An aspartate on one of the target's helices stands out in this binding site, its negative charge met by lysine and arginine side chains from the starting nanobody. The target is a 3-hydroxyisobutyrate dehydrogenase-like NAD-binding domain-containing protein from Halomonadaceae. Every structure and outcome here is computed, and none is measured.

Target sequence: MTRMTALLDAICTQHLHVGDAGCGHAAALASDYLHAAHLITTAEAVAMAYRAGVTPQACIDAINLGAGRSAVSEVNFPRWVLPGRYDSGISTGQLRRDLRLARSFVTTLNLPEGLMKAVFERCQPPELCPADEDDLHHLCDRWLSRVPAQLRPPRLTETRAPGS

Starting nanobody: QVQLVESGGGLVQAGGSLRLSCAASERASSIYKMGWFRQAPGKEREFVAAIRWRSGYTDYADSVKGRFTISRDNNKNTISLQMNSLKPEDTAVYYCAARLRGSPTKEGFFGYHWGQGTQVTVSS

This is the structural model for those sequences.
Amino acid sequence: MTRMTALLDAICTQHLHVGDAGCGHAAALASDYLHAAHLITTAEAVAMAYRAGVTPQACIDAINLGAGRSAVSEVNFPRWVLPGRYDSGISTGQLRRDLRLARSFVTTLNLPEGLMKAVFERCQPPELCPADEDDLHHLCDRWLSRVPAQLRPPRLTETRAPGS
Amino acid sequence: QVQLVESGGGLVQAGGSLRLSCAASERASSIYKMGWFRQAPGKEREFVAAIRWRSGYTDYADSVKGRFTISRDNNKNTISLQMNSLKPEDTAVYYCAARLRGSPTKEGFFGYHWGQGTQVTVSS
Repeated sequence: MTRMTALLDAICTQHLHVGDAGCGHAAALASDYLHAAHLITTAEAVAMAYRAGVTPQACIDAINLGAGRSAVSEVNFPRWVLPGRYDSGISTGQLRRDLRLARSFVTTLNLPEGLMKAVFERCQPPELCPADEDDLHHLCDRWLSRVPAQLRPPRLTETRAPGS
Repeated sequence: QVQLVESGGGLVQAGGSLRLSCAASERASSIYKMGWFRQAPGKEREFVAAIRWRSGYTDYADSVKGRFTISRDNNKNTISLQMNSLKPEDTAVYYCAARLRGSPTKEGFFGYHWGQGTQVTVSS
């Protein structure tokens, strides 16, 4: 990061609070990209851990103790993904639109898309992903579709059995 | 309120075939996906196959790929599981499962609704 980049970030943070649409718009697009990226990568990480014998709940608890933590792992997974609630009010179409705007903005700035292109592509194929009107948390099904509702890892469920 | 009614289980010789069916009480527009899980004695419930309702996309457990085929009938809100080349290892209670586009608050994990199960027994 250059000194100019650090200065612009500070200015944008300030103007976001006081309504500078140019800086506020850029920060919002960056935030939208991270939100989408965290949703997908957290779902992949939870699926990976499940295949290794770790429950999704235990995986999220561990993620939230460390550097992999995000609003997605702290809010979206406990509130909507893990309990299977599809009532967040945020559609998959809203996520897709925000990513298209972020990609267009990156192109306007002459930056390479890099990982952003891969994140966008993971949200698109209709045979693998929900429709635009569906709650965005259905996206996690691409990675978590095989996890049954009542799966109990031996370590967690066996310690709770006595006295229930 | 989703009700799932399974049928088609039974006893079959190894190498034989069975066809399971599951009918859902909900309209097609409220179904996100339907599928099958199974549970053998002493084992955890495991994924078998699923179909995304709108797209028709299918997913299969590796152990059943090429032998089992899931299909849907949108007009009847019904899925079927054609099970060919059955092995004794396929012996289990097969549960129909459905996930809706909205969120009934009574689900446990990942929002599945479950049928009561149908027994499939494959003898040597």

Numbering is sequential along each chain and follows no antibody scheme. The aspartate, Asp141, pairs with binder Lys33, Arg52 and Arg99, while binder Phe110 rests on a nonpolar patch formed by target Pro56, Val81, Leu82, Leu144 and Val147. Each variant is made from and compared with the reference, the best design so far.

## Variant 1: R99V, E107D

Applied together, R99V and E107D are predicted to benefit binding. In CDR3, Arg99 hydrogen-bonds to target Tyr86, lies against it and His138, and pairs with Asp141. Valine keeps only the packing against Tyr86, a natural partner for a nonpolar side chain. Binder position 107 makes no lasting contact with either residue. Both edits enter the reference.

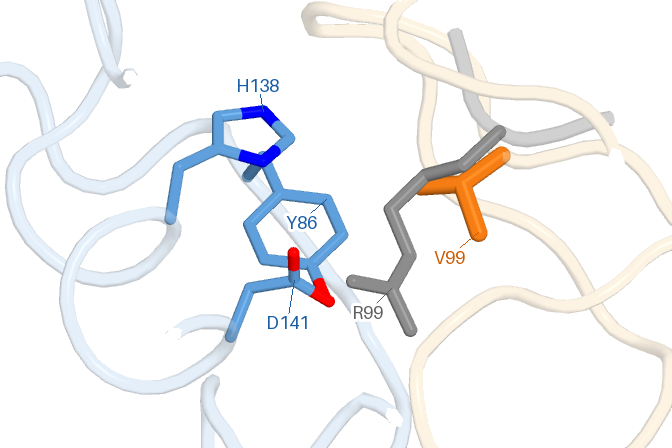
R99V, with the old side chain gray, the new one orange, and target Tyr86, His138 and Asp141 blue. Only one of the repeated predictions is pictured each time, with dashes for its possible hydrogen bonds; a bond that most other predictions lack is treated as absent in the text.

## Variant 2: R52A, S103D, F109I, Y112L

Following R52A, S103D, F109I and Y112L, the modelled complex shows severely impaired binding. In the reference, Arg52 pairs with target Asp141, Ser103 grazes target Gly84, and Phe109 and Tyr112 lie against target Ala149. Tyr112 also hydrogen-bonds to the backbone of target Ser145. Alanine and leucine cannot supply those polar interactions, but the variant has no reliable pose to confirm a cause.

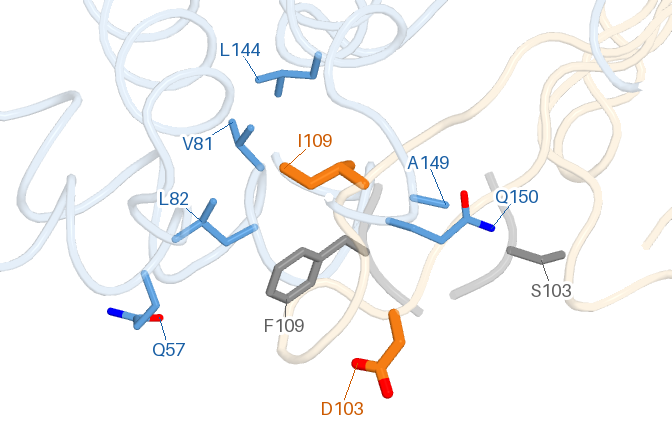
F109I and S103D, with target Val81, Leu82, Leu144 and Ala149.

## Variant 3: F109M

The F109M variant's predicted binding falls far below that of the reference. A flexible thioether replaces the ring resting on target Ala149, and the binder can no longer be placed with confidence. In this background, the rigid ring may help steady CDR3.

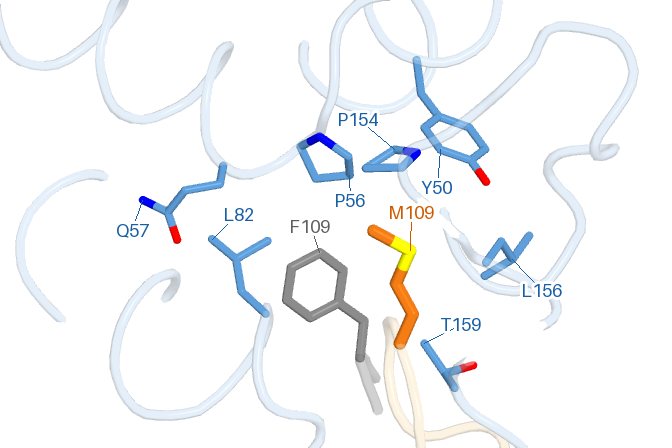
F109M, with target Tyr50, Pro56, Gln57 and Leu82.

## Variant 4: Y32R, K33Y, L100W, Y112T

Y32R, K33Y, L100W and Y112T in the binder greatly weaken computed binding. The reference sets Tyr32 against target Pro130, His138 and Asp141, and Leu100 lightly against target Tyr86 and His138. Besides altering these side chains, the edits remove Lys33's charge beside target Asp141 and Tyr112's long reach to target Ser145. No dependable pose emerges, and the effects cannot be separated.

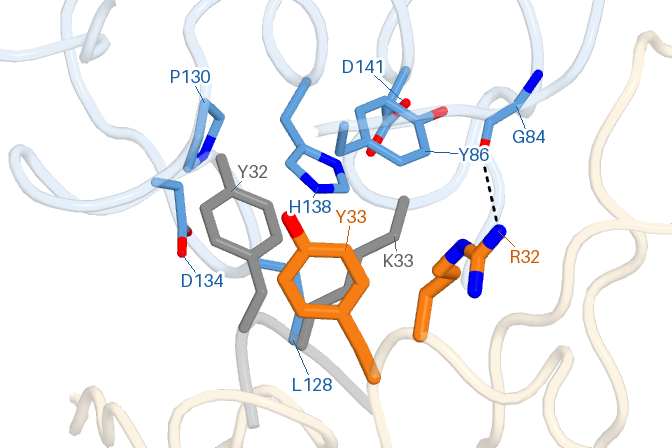
K33Y and Y32R, with target Tyr86, Pro130, His138 and Asp141.

## Variant 5: G102P

Carrying G102P, the binder is expected to bind far less readily. Gly102 only brushes target Tyr86, so lost contact hardly explains the result. Proline restricts the backbone and removes its amide hydrogen, which may distort CDR3, though the variant's pose is uncertain.

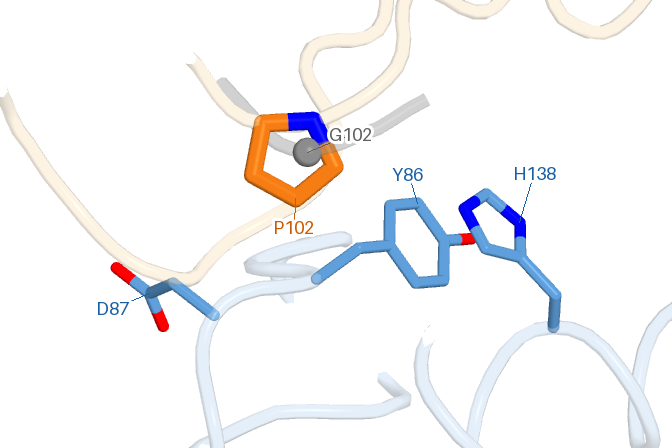
G102P laid onto the reference pose, with target Tyr86, Asp87 and His138.

## Variant 6: G111N

Modelling indicates that G111N greatly weakens the interface. Gly111 makes only glancing contact with target Pro83 and Gly84, and the variant finds no convincing pose. This position, between binder Phe110 and Tyr112, may need glycine's small size or backbone freedom.

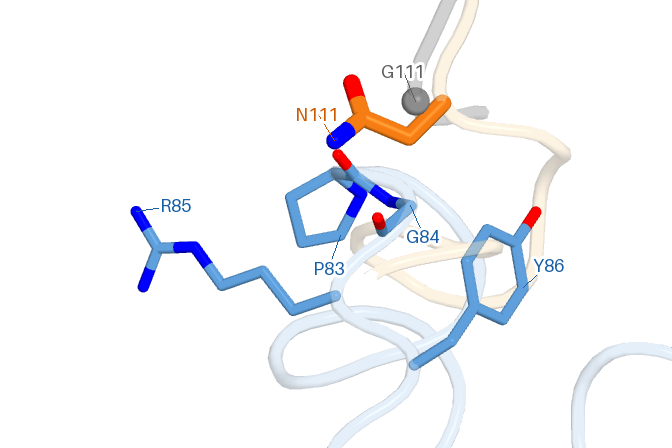
G111N laid onto the reference pose, with target Pro83, Gly84, Arg85 and Tyr86.

## Variant 7: K33R, R52Y, K106E, F109M

Applied to this binder, K33R, R52Y, K106E and F109M are predicted to improve binding. Arg33 keeps the salt bridge to target Asp141 and also reaches target Ser145. Tyr52 gives up its predecessor's bridge to that aspartate but stays against target Cys129. Met109 touches target Leu82 as well as Ala149, while binder position 106 still has no stable contact.

Elsewhere, binder Arg45 gains contact with target Pro148, and binder Arg54 with target Glu133 and Asp134, although binder Tyr32, Tyr57 and Arg101 lose interactions. F109M is harmful alone, so its effect apparently depends on the accompanying edits. All four are carried forward.

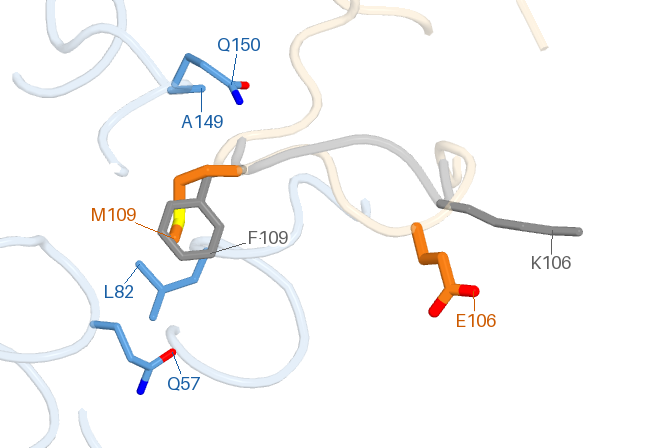
F109M and K106E, with target Gln57, Leu82, Ala149 and Gln150.

## Variant 8: G102E, G108H, F110W, Y112I

After G102E, G108H, F110W and Y112I, predicted binding is much poorer. In the reference, Gly102 and Phe110 both hydrogen-bond through their backbones to target Tyr86, and Gly108 skims target Leu82 and Pro83. Larger side chains may crowd this close fit, and isoleucine lacks Tyr112's hydroxyl. Without a trustworthy pose, both explanations remain tentative.

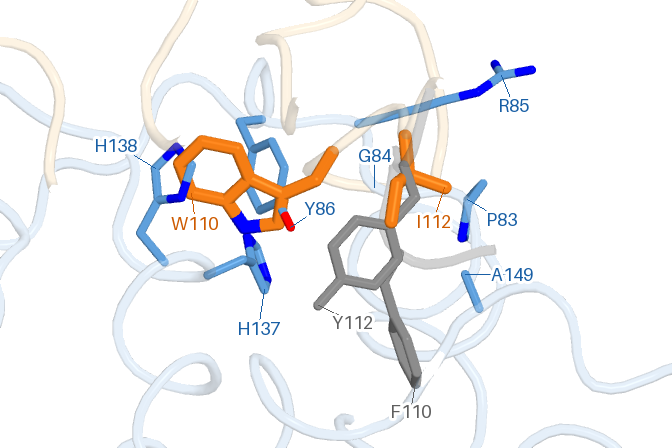
F110W and Y112I laid onto the reference pose, with target Pro83, Tyr86, His138 and Ala149.

## Variant 9: D59Y, P104G, G108Y, M109F

The variant with D59Y, P104G, G108Y and M109F underperforms the reference in computed binding by a wide margin. It adopts a different pose, losing Asp59's salt bridge to target Arg146 and Pro104's packing against target Gly84 and Arg85. Tyr59 now meets target Tyr86 and His138, the Gly104 backbone bonds to target Arg146, and Tyr108 and Phe109 lie against target Arg142. These new contacts appear to be a poor substitute for the old arrangement.

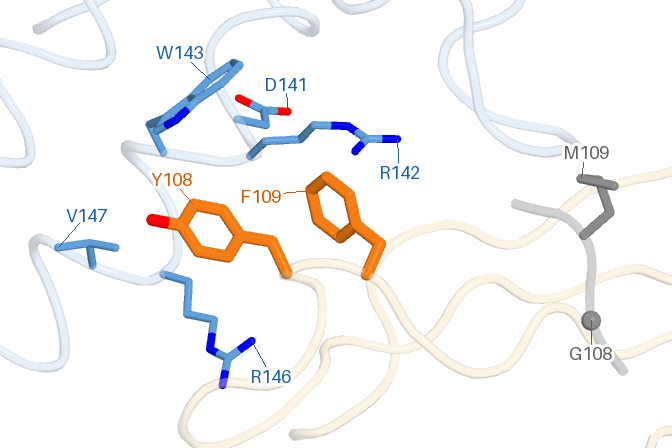
M109F and G108Y, with the old binder laid onto the new pose and target Asp141, Arg142 and Arg146 drawn.

## Variant 10: Y112L

Y112L alone sharply weakens predicted binding. Tyr112 bonds to the backbone of target Ser145 and rests on target Ala149, whereas the leucine variant has no well-defined pose. Leucine is nonpolar and fairly large, so the position probably needs the ring, its hydroxyl, or both.

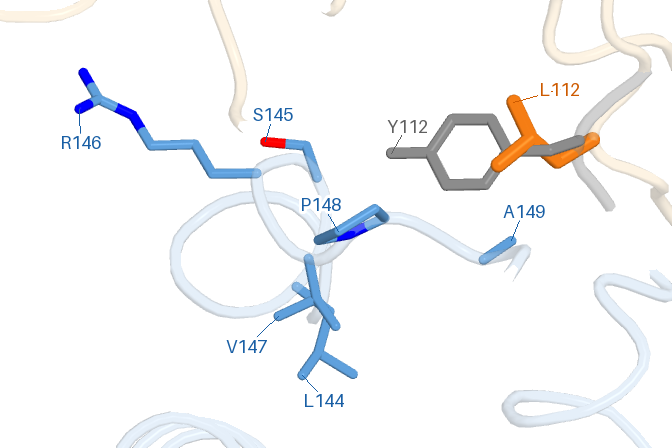
Y112L laid onto the reference pose, with target Ser145, Val147, Pro148 and Ala149.

## Variant 11: R33K, Y52S, V99R, E106K

With R33K, Y52S, V99R and E106K, the binder is expected to bind much less readily. Lys33 keeps the bridge to target Asp141 but loses target Ser145, and the short Ser52 loses target Cys129. Lys106 just reaches target Arg85. Arg99 regains its polar links to target Tyr86 and Asp141, yet these do not rescue the variant.

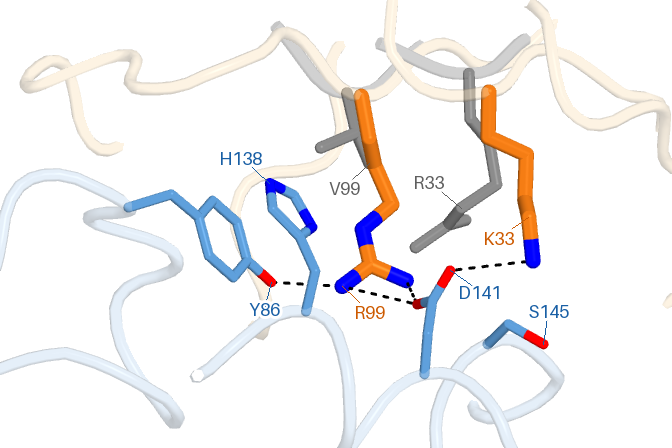
V99R and R33K, with target Tyr86, His138, Asp141 and Ser145.

## Variant 12: V99R

According to the model, V99R by itself greatly weakens the interface. Arginine adds a hydrogen bond to target Tyr86 and a salt bridge to target Asp141. However, binder Pro104 loses its packing on target Arg85, and binder Phe110 its backbone bond to target Tyr86. The long, charged side chain may unsettle CDR3 and be costly to remove from water, which suggests that valine also contributes to the gain in variant 1.

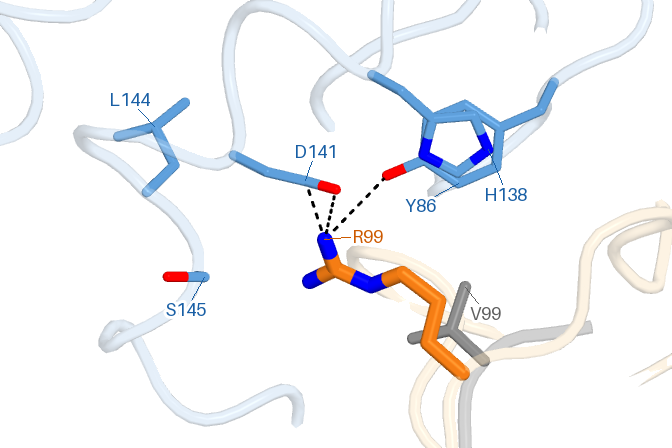
V99R, with target Tyr86, His138 and Asp141.

## Variant 13: F110M, Y112F

Together, F110M and Y112F are predicted to be detrimental to binding. Met110 keeps the backbone bond to target Leu82 but loses target Val81, Leu144 and Tyr86. Phe112 lies along target Ser145 and Val147 to Ala149, without the hydrogen bond. The decline is milder than with Y112L, hinting that the ring itself is useful, though the two edits cannot be separated.

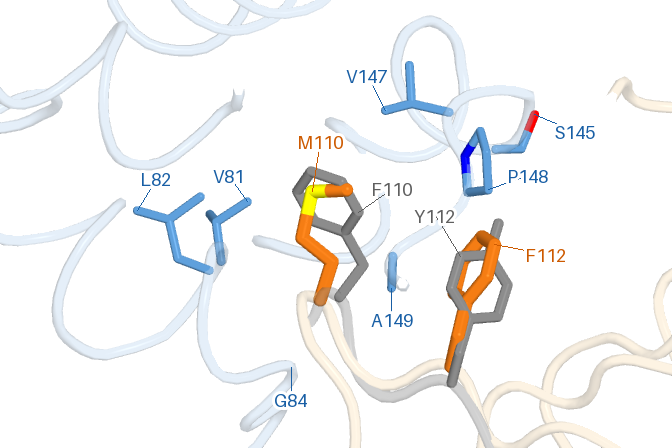
F110M and Y112F, with target Val81, Leu82, Ser145 and Ala149.

## Variant 14: R101K

R101K in the binder's CDR3 strengthens computed binding. Arg101 forms a salt bridge with target Asp134, whereas lysine has no persistent contact, and binder Phe37 also loses target Val147. The contacts do not explain the gain. The edit joins the reference.

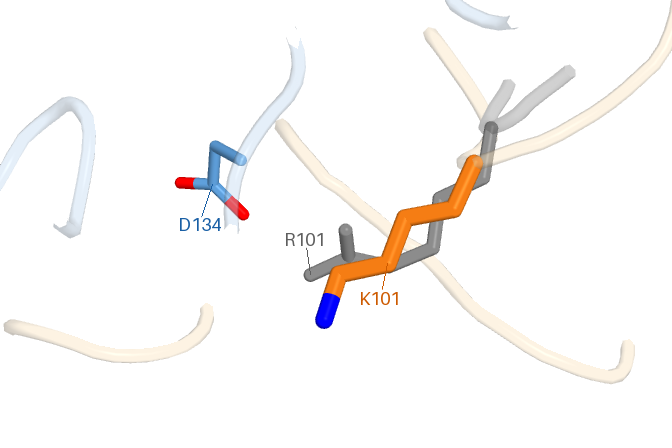
R101K, with target Asp134.

## Variant 15: S55F, Y57L, G108W, Y112Q

Following S55F, Y57L, G108W and Y112Q, the modelled complex shows greatly impaired binding. In CDR2 of the reference, Ser55 grazes target Glu127 and Cys129, and Tyr57 covers target Pro126 and Glu127. The variant cannot be placed reliably. Added bulk at binder positions 55 and 108 may interfere, but losing Tyr112 could be enough.

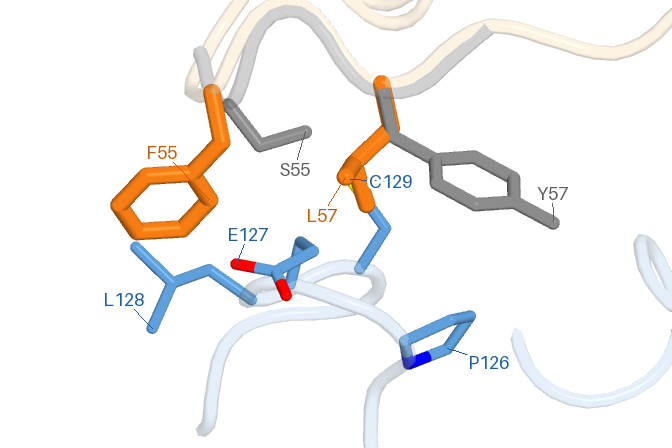
S55F and Y57L laid onto the reference pose, with target Pro126, Glu127, Leu128 and Cys129.

## Variant 16: Y52H, D59A, G108M, Y112V

The variant with Y52H, D59A, G108M and Y112V falls far short of the reference in predicted binding. The edits alter the ring against target Cys129, add bulk beside target Leu82 and Pro83, and remove side chains that bond to target Arg146 and Ser145. No credible pose results, and no single edit can be blamed.

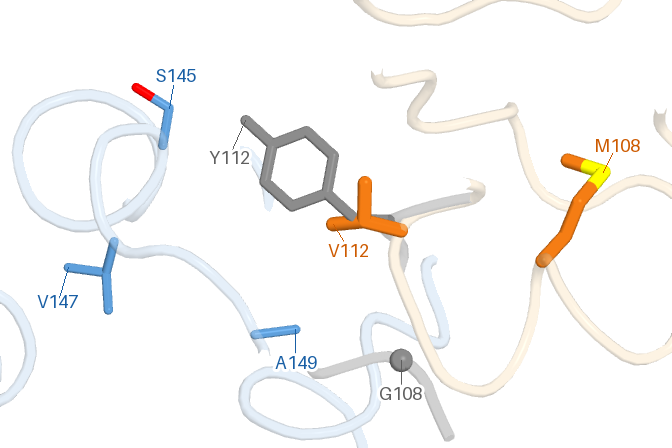
Y112V and G108M laid onto the reference pose, with target Ser145, Val147 and Ala149.

## The resulting design

Variant 14 is the best overall, carrying K33R, R52Y, R99V, R101K, K106E, E107D and F109M. Its predicted binding is far better than that of the starting design, and its interface is modelled with moderate confidence.

Final nanobody: QVQLVESGGGLVQAGGSLRLSCAASERASSIYRMGWFRQAPGKEREFVAAIYWRSGYTDYADSVKGRFTISRDNNKNTISLQMNSLKPEDTAVYYCAAVLKGSPTEDGMFGYHWGQGTQVTVSS

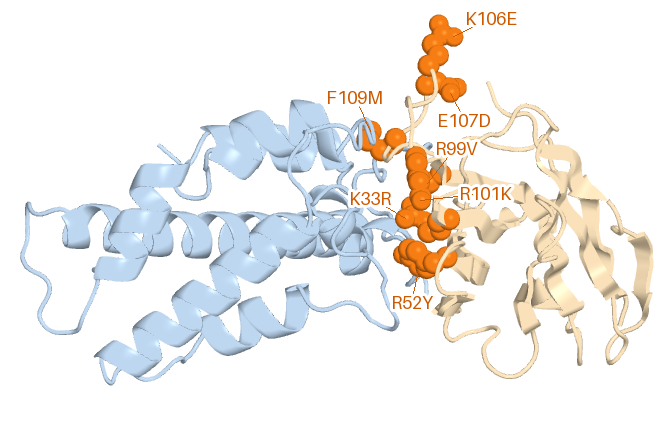
The final complex, with the target pale blue, the binder pale orange, and side chains that differ from the start as orange spheres.

The predictions favor a binder anchored by aromatic residues in CDR3: Phe110 on the nonpolar patch around target Leu82, and Tyr112 bonded to the backbone of target Ser145. Against target Tyr86, they prefer a compact valine at binder position 99 to arginine, despite arginine's salt bridge.

The favored design pairs binder Arg33 with target Asp141, binder Arg54 with target Glu133 and Asp134, and binder Asp59 with target Arg146. Its Tyr52 and Tyr57 cover the target loop from Pro126 to Cys129, and its framework residues Phe37, Arg45 and Trp114 meet target Pro148. None of these positions is tested alone.

The predictions argue against replacing binder Tyr112, putting proline at Gly102 or asparagine at Gly111, and adopting Met109 without its accompanying edits. Bulk at binder Gly108 is also suspect, though it appears only alongside other changes.